# Tuning a nanobody against a Stenotrophomonas DUF480 protein

The starting design was a 117-residue nanobody modelled against a DUF480 domain-containing protein from Stenotrophomonas. Every structure here was a prediction, and effects on binding were inferred from computed interface quality, not measured.

Target sequence: MAMSEYETAGEGRLSSTDIRVLGALIEKQDTSPESYPLTLNALVLACNQKTSREPVMNLTPGQVGQALRNLEAQGMTRLQMGSRADSWEQRVDKALELLTEQLVLMGLMFLLGPQTLNELLTR

Starting nanobody: QVQLVESGGGLVQPGGSLRLSCAASRSVSSFGFVGWYRQAPGKERESVASHYRDGSTNYADSVKGRFTISRDNAKNTVYLQMNSLKPEDTAVYYCTTTDDDIYELSWGQGTQVTVSS

A model of the two together, with the target as the first chain:
Amino acid sequence: MAMSEYETAGEGRLSSTDIRVLGALIEKQDTSPESYPLTLNALVLACNQKTSREPVMNLTPGQVGQALRNLEAQGMTRLQMGSRADSWEQRVDKALELLTEQLVLMGLMFLLGPQTLNELLTR
Amino acid sequence: QVQLVESGGGLVQPGGSLRLSCAASRSVSSFGFVGWYRQAPGKERESVASHYRDGSTNYADSVKGRFTISRDNAKNTVYLQMNSLKPEDTAVYYCTTTDDDIYELSWGQGTQVTVSS
């Protein structure tokens, strides 16, 4: 199963940057809820982590910001205004009507690829 | 830090047109995106139009066919052409952007658009 075969939500296509952004948001919502939603700065750092990311990327704030706006247009992210900084949350589960378990697995696939999901399922 | 200044708002009758401008303190060609949000009284700020580095655009469904976003790199300015204006377009309109060097969204102060008889 190729990643692109599962990316047909809405009218737009998802780039590899879009997928990384969604994966990072889903991961941090689950693993670091006290610092979620993420500011743009935190999201760039999360996207560029050297661990638990395949491939390792070096995205810029401009690239991440463009992805966030493209995803927002497709209902998959939402901007939350703050007094000191704006932050972003994922809305993939609402857009695709996913259960929590499905969302978590999708997040792992977004960060690590579909072959990682196959390995987890065969244990 | 990018400074953004919006202008061109005002009072207009339904069916009228306005062109909003957003002047930037650095080259707009370096932006990952530039875009417009709007906020009506008592409502959340919502996305209106985006112009991306690759030249593609996106619009809210409520404004498709009526609004056009564009860039003029020579003037460091982003425009929002608003045609066939309706009372529900009444809001403060904000220009926003980010680029490769800026780790938060940059916002202007906003310009008021009022569509009323």
């Amino acid at each position: 199963m190729a990643m692109s075969e599962y990316e047909t939500a809405g009218e737009g296509r998802l780039s590899s940057t879009d997928i990384r952004v969604l994966g990072a948001l889903i991961e941090k919502q689950d693993t670091s809820p006290e610092s979620y939603p993420l500011t743009l700065n935190a999201l760039v750092l999360a996207c560029n982590q050297k661990t638990s990311r395949e491939p390792v990327m070096n995205l810029t704030p401009g690239q991440v910001g463009q992805a966030l706006r493209n995803l927002e247009a497709q209902g998959m992210t939402r901007l939350q205004m703050g007094s000191r900084a704006d932050s972003w949350e994922q809305r993939v589960d609402k857009a695709l009507e996913l259960l929590t378990e499905q969302l978590v697995l999708m997040g792992l696939m977004f960060l690590l690829g579909p072959q990682t999901l196959n390995e987890l399922l065969t244990r | 830090q990018v400074q953004l200044v919006e202008s061109g708002g005002g009072l207009v009758q339904p069916g009228g047109s306005l062109r909003l401008s957003c002047a930037a303190s650095r080259s707009v060609s370096s932006f990952g995106f530039v875009g417009w949000y709007r906020q009506a009284p008592g409502k959340e700020r919502e996305s209106v139009a985006s112009h991306y580095r690759d030249g593609s655009t996106n619009y809210a469904d409520s404004v498709k066919g009526r609004f056009t976003i564009s860039r003029d790199n020579a003037k460091n300015t982003v425009y929002l052409q608003m045609n066939s204006l309706k009372p529900e377009d009444t809001a403060v309109y904000y220009c926003t952007t980010t680029d490769d060097d800026i780790y938060e969204l940059s916002w202007g102060q906003g310009t008021q658009v009022t569509v009323s008889s």

Numbering runs sequentially along each chain rather than following an antibody scheme. The nanobody's CDR1 and CDR2 lay against the target helix carrying Gly62, Gln66 and Arg69, while CDR3 reached toward a second helix bearing Leu40, Asn41 and Val44. Framework residues joined in, with the binder's Tyr37 hydrogen bonding to the target's Arg69 and Glu72. Each variant was compared with the working design, the best one up to that point.

## 1. G35D, Y52A and N58V

In CDR1, Gly35 only grazed the target's Arg69. In CDR2, Tyr52 packed against the target's Gln66, Arg69 and Asn70, hydrogen bonding to the backbone of the last two, and Asn58 rested on its Ala73.

The combination was computed to be unfavorable and gave no reliable pose. Losing the aromatic ring or introducing a charge may have hurt, but the effects could not be separated.

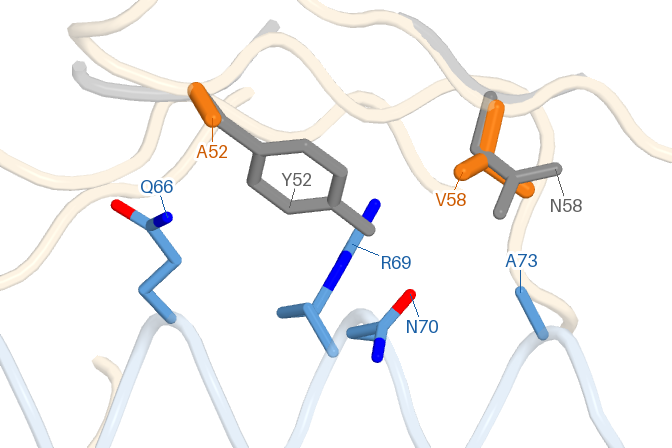
Y52A and N58V on the earlier pose, with old side chains gray, new ones orange, and target Gln66, Arg69, Asn70 and Ala73 blue. Only one of the repeated predictions is pictured each time, with dashes for its possible hydrogen bonds; the text goes by what most predictions agree on, which may be fewer bonds.

## 2. D54E

This mutation lengthened an acidic CDR2 residue that just brushed the target's Gln66. It was computed to be unfavorable, with no dependable placement of the binder. So faint an original contact did not explain the result.

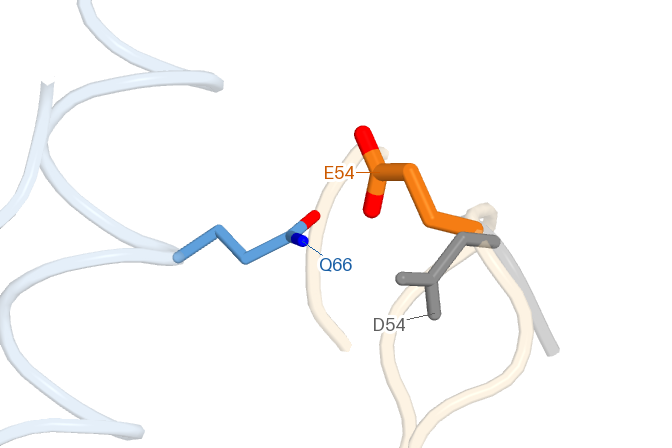
D54E laid onto the earlier pose beside target Gln66.

## 3. R53L

Arg53 in CDR2 hydrogen bonded through its backbone to the target's Gln66. Leucine was computed to be unfavorable, and the pose became uncertain. It offers the same backbone groups, so the cost may have come from putting a hydrophobic side chain where a charged one suited the loop.

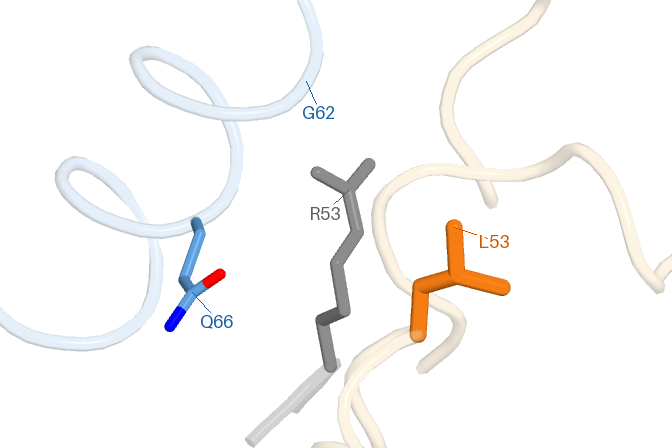
R53L with target Gly62 and Gln66.

## 4. F33Y, Y52V and L105T

Phe33 in CDR1 lay on the target's Gly65, Gln66 and Arg69, and Tyr52 spanned its Gln66, Arg69 and Asn70. Leu105 in CDR3 packed against the target's Leu79 and Trp88.

This variant was computed to be strongly favorable and became the working design. In a shifted pose, Tyr33 covered the target's Gly62, Gln66 and Arg69, Val52 sat on Gln66, and Thr105 met Arg69. The binder's Thr96 and the backbone of Thr97 gained hydrogen bonds to Arg69, while its Tyr37 lost those to Arg69 and Glu72. Smaller side chains at 52 and 105 may have allowed this reseating, though no mutation was tested alone.

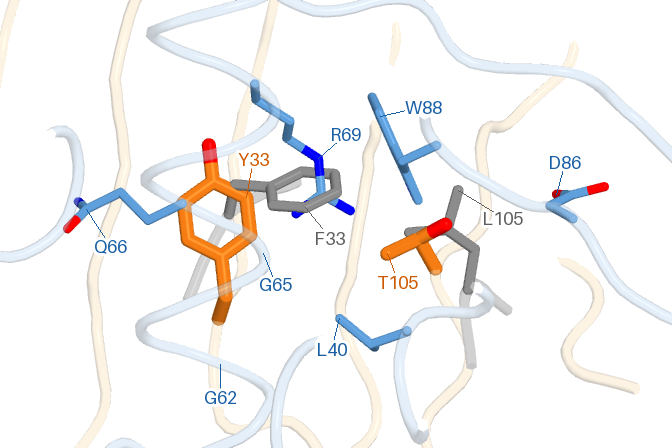
F33Y and L105T among target residues including Gly62, Gln66, Arg69 and Trp88.

## 5. S50N and S106E

Ser50 in CDR2 lightly touched the target's Gln66, and Ser106 in CDR3 was similarly marginal against its Arg69.

The pair was computed to be strongly unfavorable, leaving no trustworthy pose. Both replacements were larger, so crowding was a possible cause. Placing an acid near the target's arginine was not enough to offset the damage.

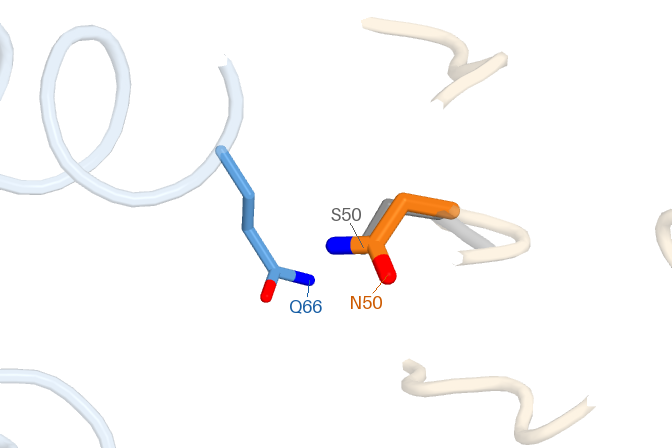
S50N laid onto the earlier pose near target Gln66.

## 6. S56A and T98I

Ser56 in CDR2 had no consistent target contact. Thr98 in CDR3 packed on the target's Pro61, Gly62 and Gly65 and hydrogen bonded to its Arg69.

These mutations were computed to be favorable and were carried forward. The pose shifted again, with Ile98 adding the target's Leu40 to its packing and Ala56 making a backbone hydrogen bond to Gln66. Ile98 could not hydrogen bond through its side chain, and the binder's Thr97 and Thr105 also let go of Arg69. However, its Tyr33 now hydrogen bonded to that arginine, and Tyr37 regained Glu72. Isoleucine plausibly suited the nonpolar patch between the helices, although Ala56 may have shared the credit.

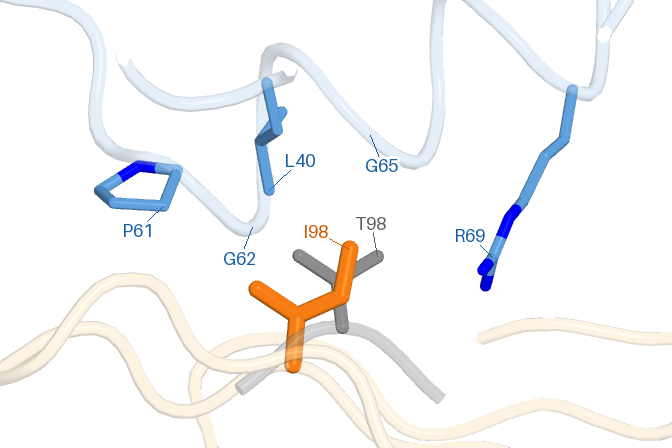
T98I with target Leu40, Pro61, Gly62, Gly65 and Arg69.

## 7. S50V

The binder's Ser50 now hydrogen bonded to the target's Gln66. Valine was computed to be highly unfavorable, and no convincing pose emerged. It removed the hydroxyl and added branching, suggesting that this spot needed a small polar side chain.

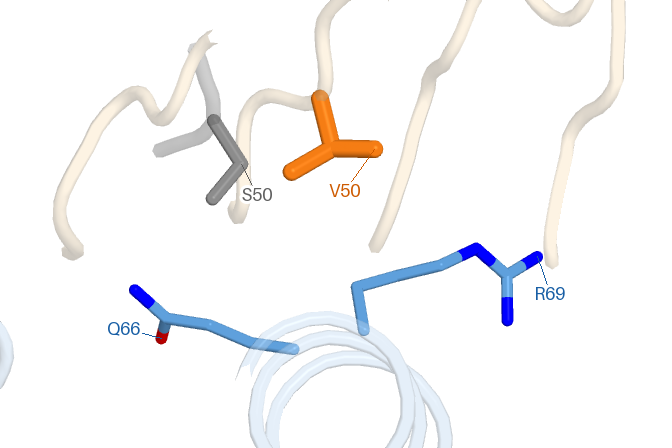
S50V beside target Gln66 and Arg69.

## 8. Y33H, Y59F and Y103F

Tyr33 covered the target's Gly62, Gly65, Gln66 and Arg69 and hydrogen bonded to the arginine. Tyr59 in CDR2 had no stable contact, while Tyr103 in CDR3 packed on the target's Asn41, Val44 and Pro61.

The set was computed to be unfavorable by a wide margin. Phe103 kept the same neighbors and Phe59 stayed clear of the target. His33 lost the target's Gly65 and hydrogen bonded to Gln66 instead of Arg69, while the binder's Ile98 slipped off Gly62. Histidine's shorter reach was a likely culprit, without clearing the other mutations.

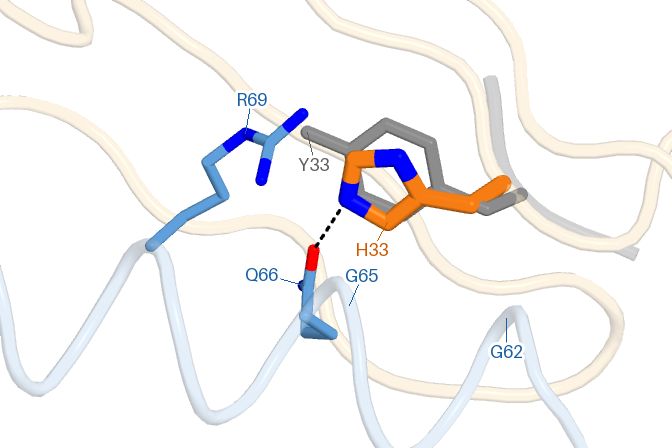
Y33H with target Gly62, Gly65, Gln66 and Arg69.

## 9. V52F, Y59R and I98V

Val52 packed on the target's Gln63 and Gln66, Tyr59 had no regular partner, and Ile98 filled the patch formed by the target's Leu40, Pro61, Gly62 and Gly65.

Together these were computed to be markedly unfavorable. In a shifted pose, Val98 retained only the target's Gly65, Arg59 skimmed Ser4, and Phe52 lay on Gln66, Arg69 and Asn70, much as the original tyrosine had. The binder's Ser50 and Ala56 lost their hydrogen bonds to Gln66. The ring may have pushed the binder toward its old seating while valine underfilled the patch.

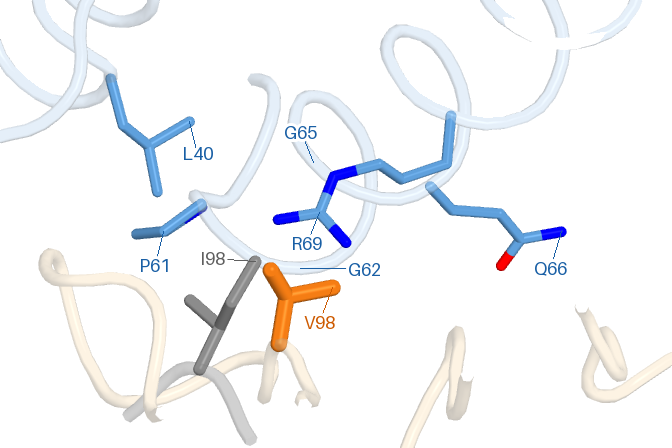
I98V with target Leu40, Pro61, Gly62, Gly65, Gln66 and Arg69.

## 10. D100Y

Asp100 in CDR3 packed on the target's Pro61 and hydrogen bonded to the backbone of Gly62. Tyrosine was computed to be very unfavorable and yielded no credible pose. Backbone NH groups at the start of a helix suit a short carboxylate, so a bulky neutral ring probably sacrificed a capping interaction.

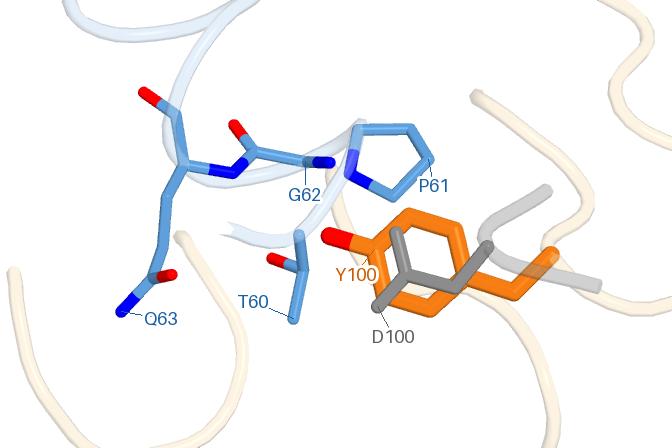
D100Y laid onto the earlier pose near target Thr60, Pro61, Gly62 and Gln63.

## 11. I102T

Ile102 in CDR3 made no lasting contact with the target. Threonine was computed to be favorable, and this variant became the working design. Thr102 had no steady partner either, so contacts did not account for the gain. A more polar residue may simply have suited an exposed loop position.

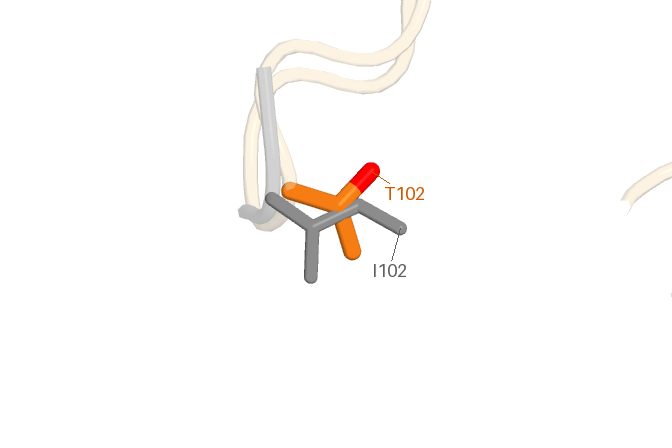
I102T, with no target residue close enough to be drawn.

## 12. Y33D and I98Y

Tyr33 lay along the target helix from Gly62 to Arg69, and Ile98 occupied the neighboring patch around the target's Leu40 and Pro61.

The double mutation was computed to be strongly unfavorable, with no well-defined pose. Aspartate removed a broad packing surface and tyrosine may have overfilled the patch; either could have been enough.

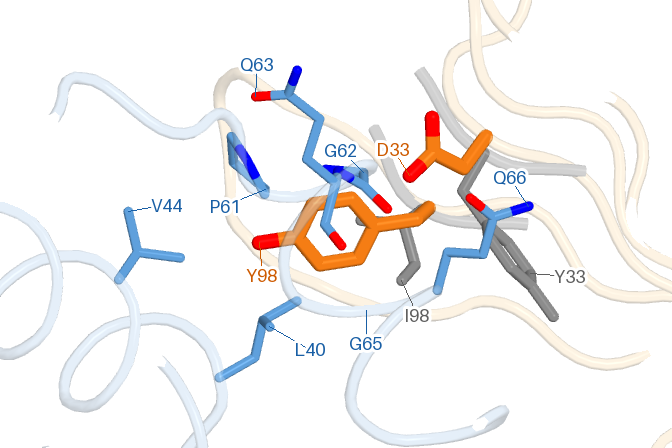
I98Y and Y33D on the earlier pose, near target residues including Leu40, Pro61, Gly62 and Gln66.

## 13. I98P

Here Ile98 alone was changed, at its seat on the target's Leu40, Pro61, Gly62 and Gly65. The computed effect was sharply unfavorable, and the binder could not be placed reliably. Proline has less reach and constrains the backbone, so it probably disturbed both packing and CDR3 shape.

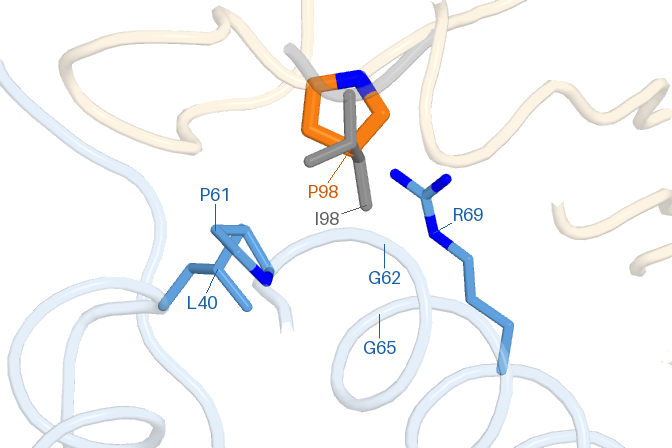
I98P on the earlier pose with target Leu40, Pro61, Gly62, Gly65 and Arg69.

## 14. N58V, I98L and D100E

Asn58 grazed the target's Gln66 and Asn70, Ile98 packed between the two helices, and Asp100 bonded to the target's Gly62 backbone.

Although the CDR3 changes were conservative, the variant was computed to be highly unfavorable and lacked a dependable pose. Leucine branches differently and glutamate is longer, so exact shape may have mattered, but Val58 could also have contributed.

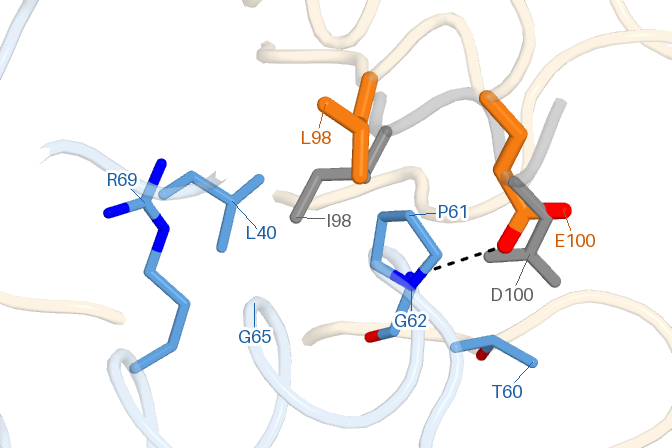
I98L and D100E near target residues including Leu40, Thr60, Pro61 and Gly62.

## 15. Y33H, A56G and D99E

Tyr33 packed along the target helix and bonded to its Arg69. The Ala56 backbone bonded to the target's Gln66, and Asp99 in CDR3 only brushed its Pro61.

A large unfavorable effect was computed, and the pose was unresolved. This fitted the earlier suspicion about His33, although glycine could have loosened CDR2 and Glu99 was never tested separately.

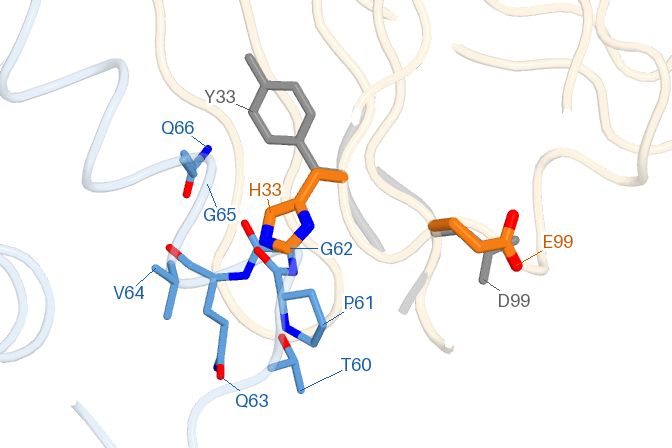
Y33H and D99E on the earlier pose, beside the target stretch from Thr60 to Gln66.

## 16. S50D and Y103F

Ser50 hydrogen bonded to the target's Gln66, and Tyr103 rested on its Asn41, Val44 and Pro61.

The pair was computed to be very unfavorable. The binder adopted a different pose, with Asp50 lacking a steady contact and Phe103 on the target's Lys28, Leu45, Ala46 and Gln49. Because Phe103 had stayed in place in variant 8, Asp50 seemed the likelier cause of the move.

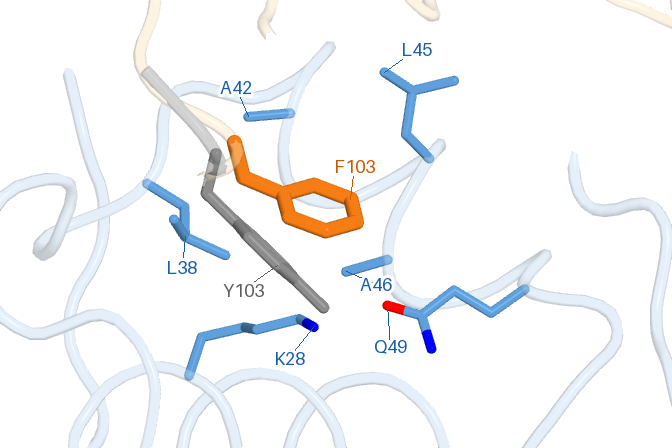
Y103F with the old binder laid onto the new pose, near target residues including Lys28, Leu45, Ala46 and Gln49.

## 17. S50L

Ser50, with its hydrogen bond to the target's Gln66, was replaced by leucine. This was computed to be strongly unfavorable and produced no reliable pose. Polar, charged and hydrophobic replacements had all fared poorly, and all were larger than serine, which pointed to limited room as well as a useful hydroxyl.

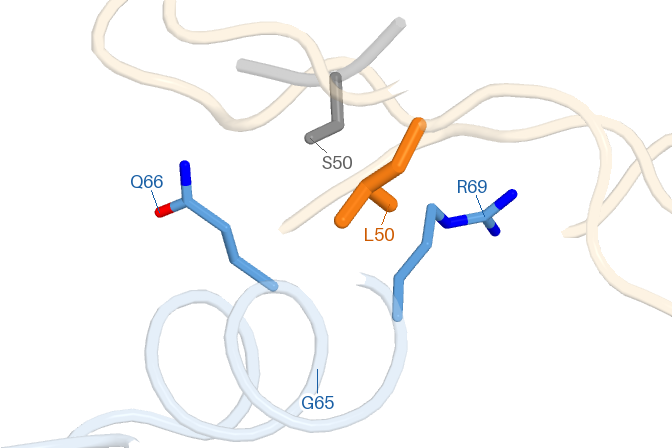
S50L beside target Gly65, Gln66 and Arg69.

## 18. T57K, N58Q and Y103H

In CDR2, Thr57 and Asn58 skimmed the target's Gln66, with Asn58 also near its Asn70. Tyr103 packed on the target's Asn41, Val44 and Pro61.

The variant was computed to be unfavorable by a large margin. Lys57 found no steady partner, and Gln58 packed on the target's Gln66. His103 hydrogen bonded to Asn41 and kept Pro61 but lost Val44. The binder's Ile98 also left Gly62 and Gly65, and its Val52 left Gln63. New contacts, including framework ones to the target's Met81 and Asp86, apparently could not replace that central packing.

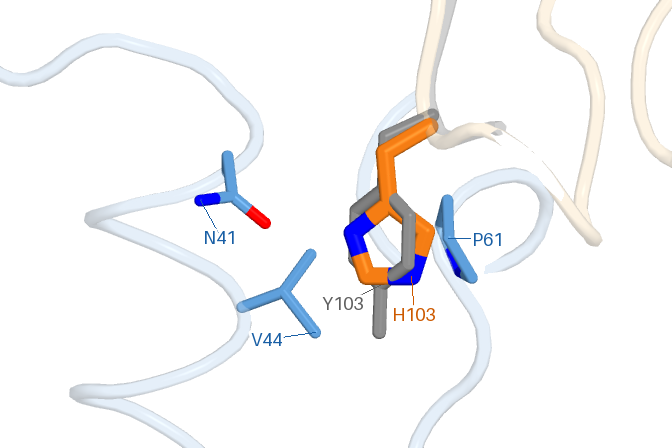
Y103H with target Asn41, Val44 and Pro61.

## The final design and what the target favored

Variant 11 was the best overall, carrying F33Y, Y52V, S56A, T98I, I102T and L105T. It was computed to be far more favorable than the start, with a confidently predicted interface.

Final nanobody: QVQLVESGGGLVQPGGSLRLSCAASRSVSSFGYVGWYRQAPGKERESVASHVRDGATNYADSVKGRFTISRDNAKNTVYLQMNSLKPEDTAVYYCTTIDDDTYETSWGQGTQVTVSS

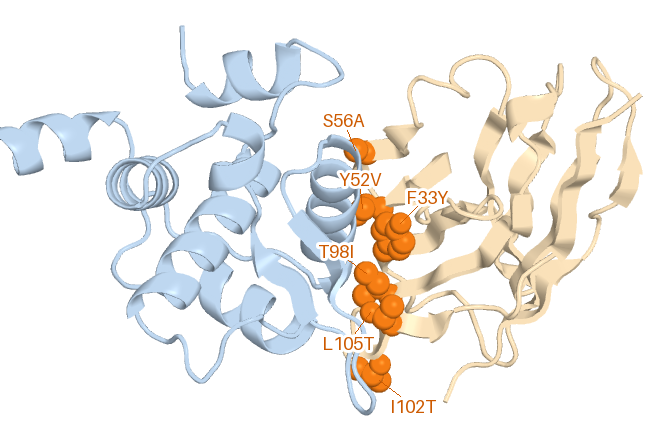
The final complex, with the target pale blue, the binder pale orange and side chains changed from the start shown as orange spheres.

The predictions favored close packing over the target's glycine-bearing helix face. On the binder, that meant tyrosine at 33 to cover Gly62 and Gly65 and bond to Arg69, isoleucine at 98 to reach Leu40 and Pro61, and a compact valine at 52 against Gly62, Gln63 and Gln66. Tyrosine at 103 extended the packing to the target's Asn41 and Val44. Support for these choices came mostly from combined mutations.

Short polar groups completed the modelled interface. The binder's Ser50 and Ala56 backbone held the target's Gln66, its Thr96 bonded to Arg69, and its Asp100 met the Gly62 backbone. In the framework, Tyr37 and Arg45 engaged the target's Glu72, and Lys64 paired with its Glu11. Away from the contacts, threonine was preferred to isoleucine at 102.

Single mutations argued most directly against valine or leucine at 50, proline at 98 and tyrosine at 100. Combined variants also discouraged shrinking the side chain at 33, restoring a ring at 52, or replacing Ile98, Asp100 or Tyr103 even with close relatives.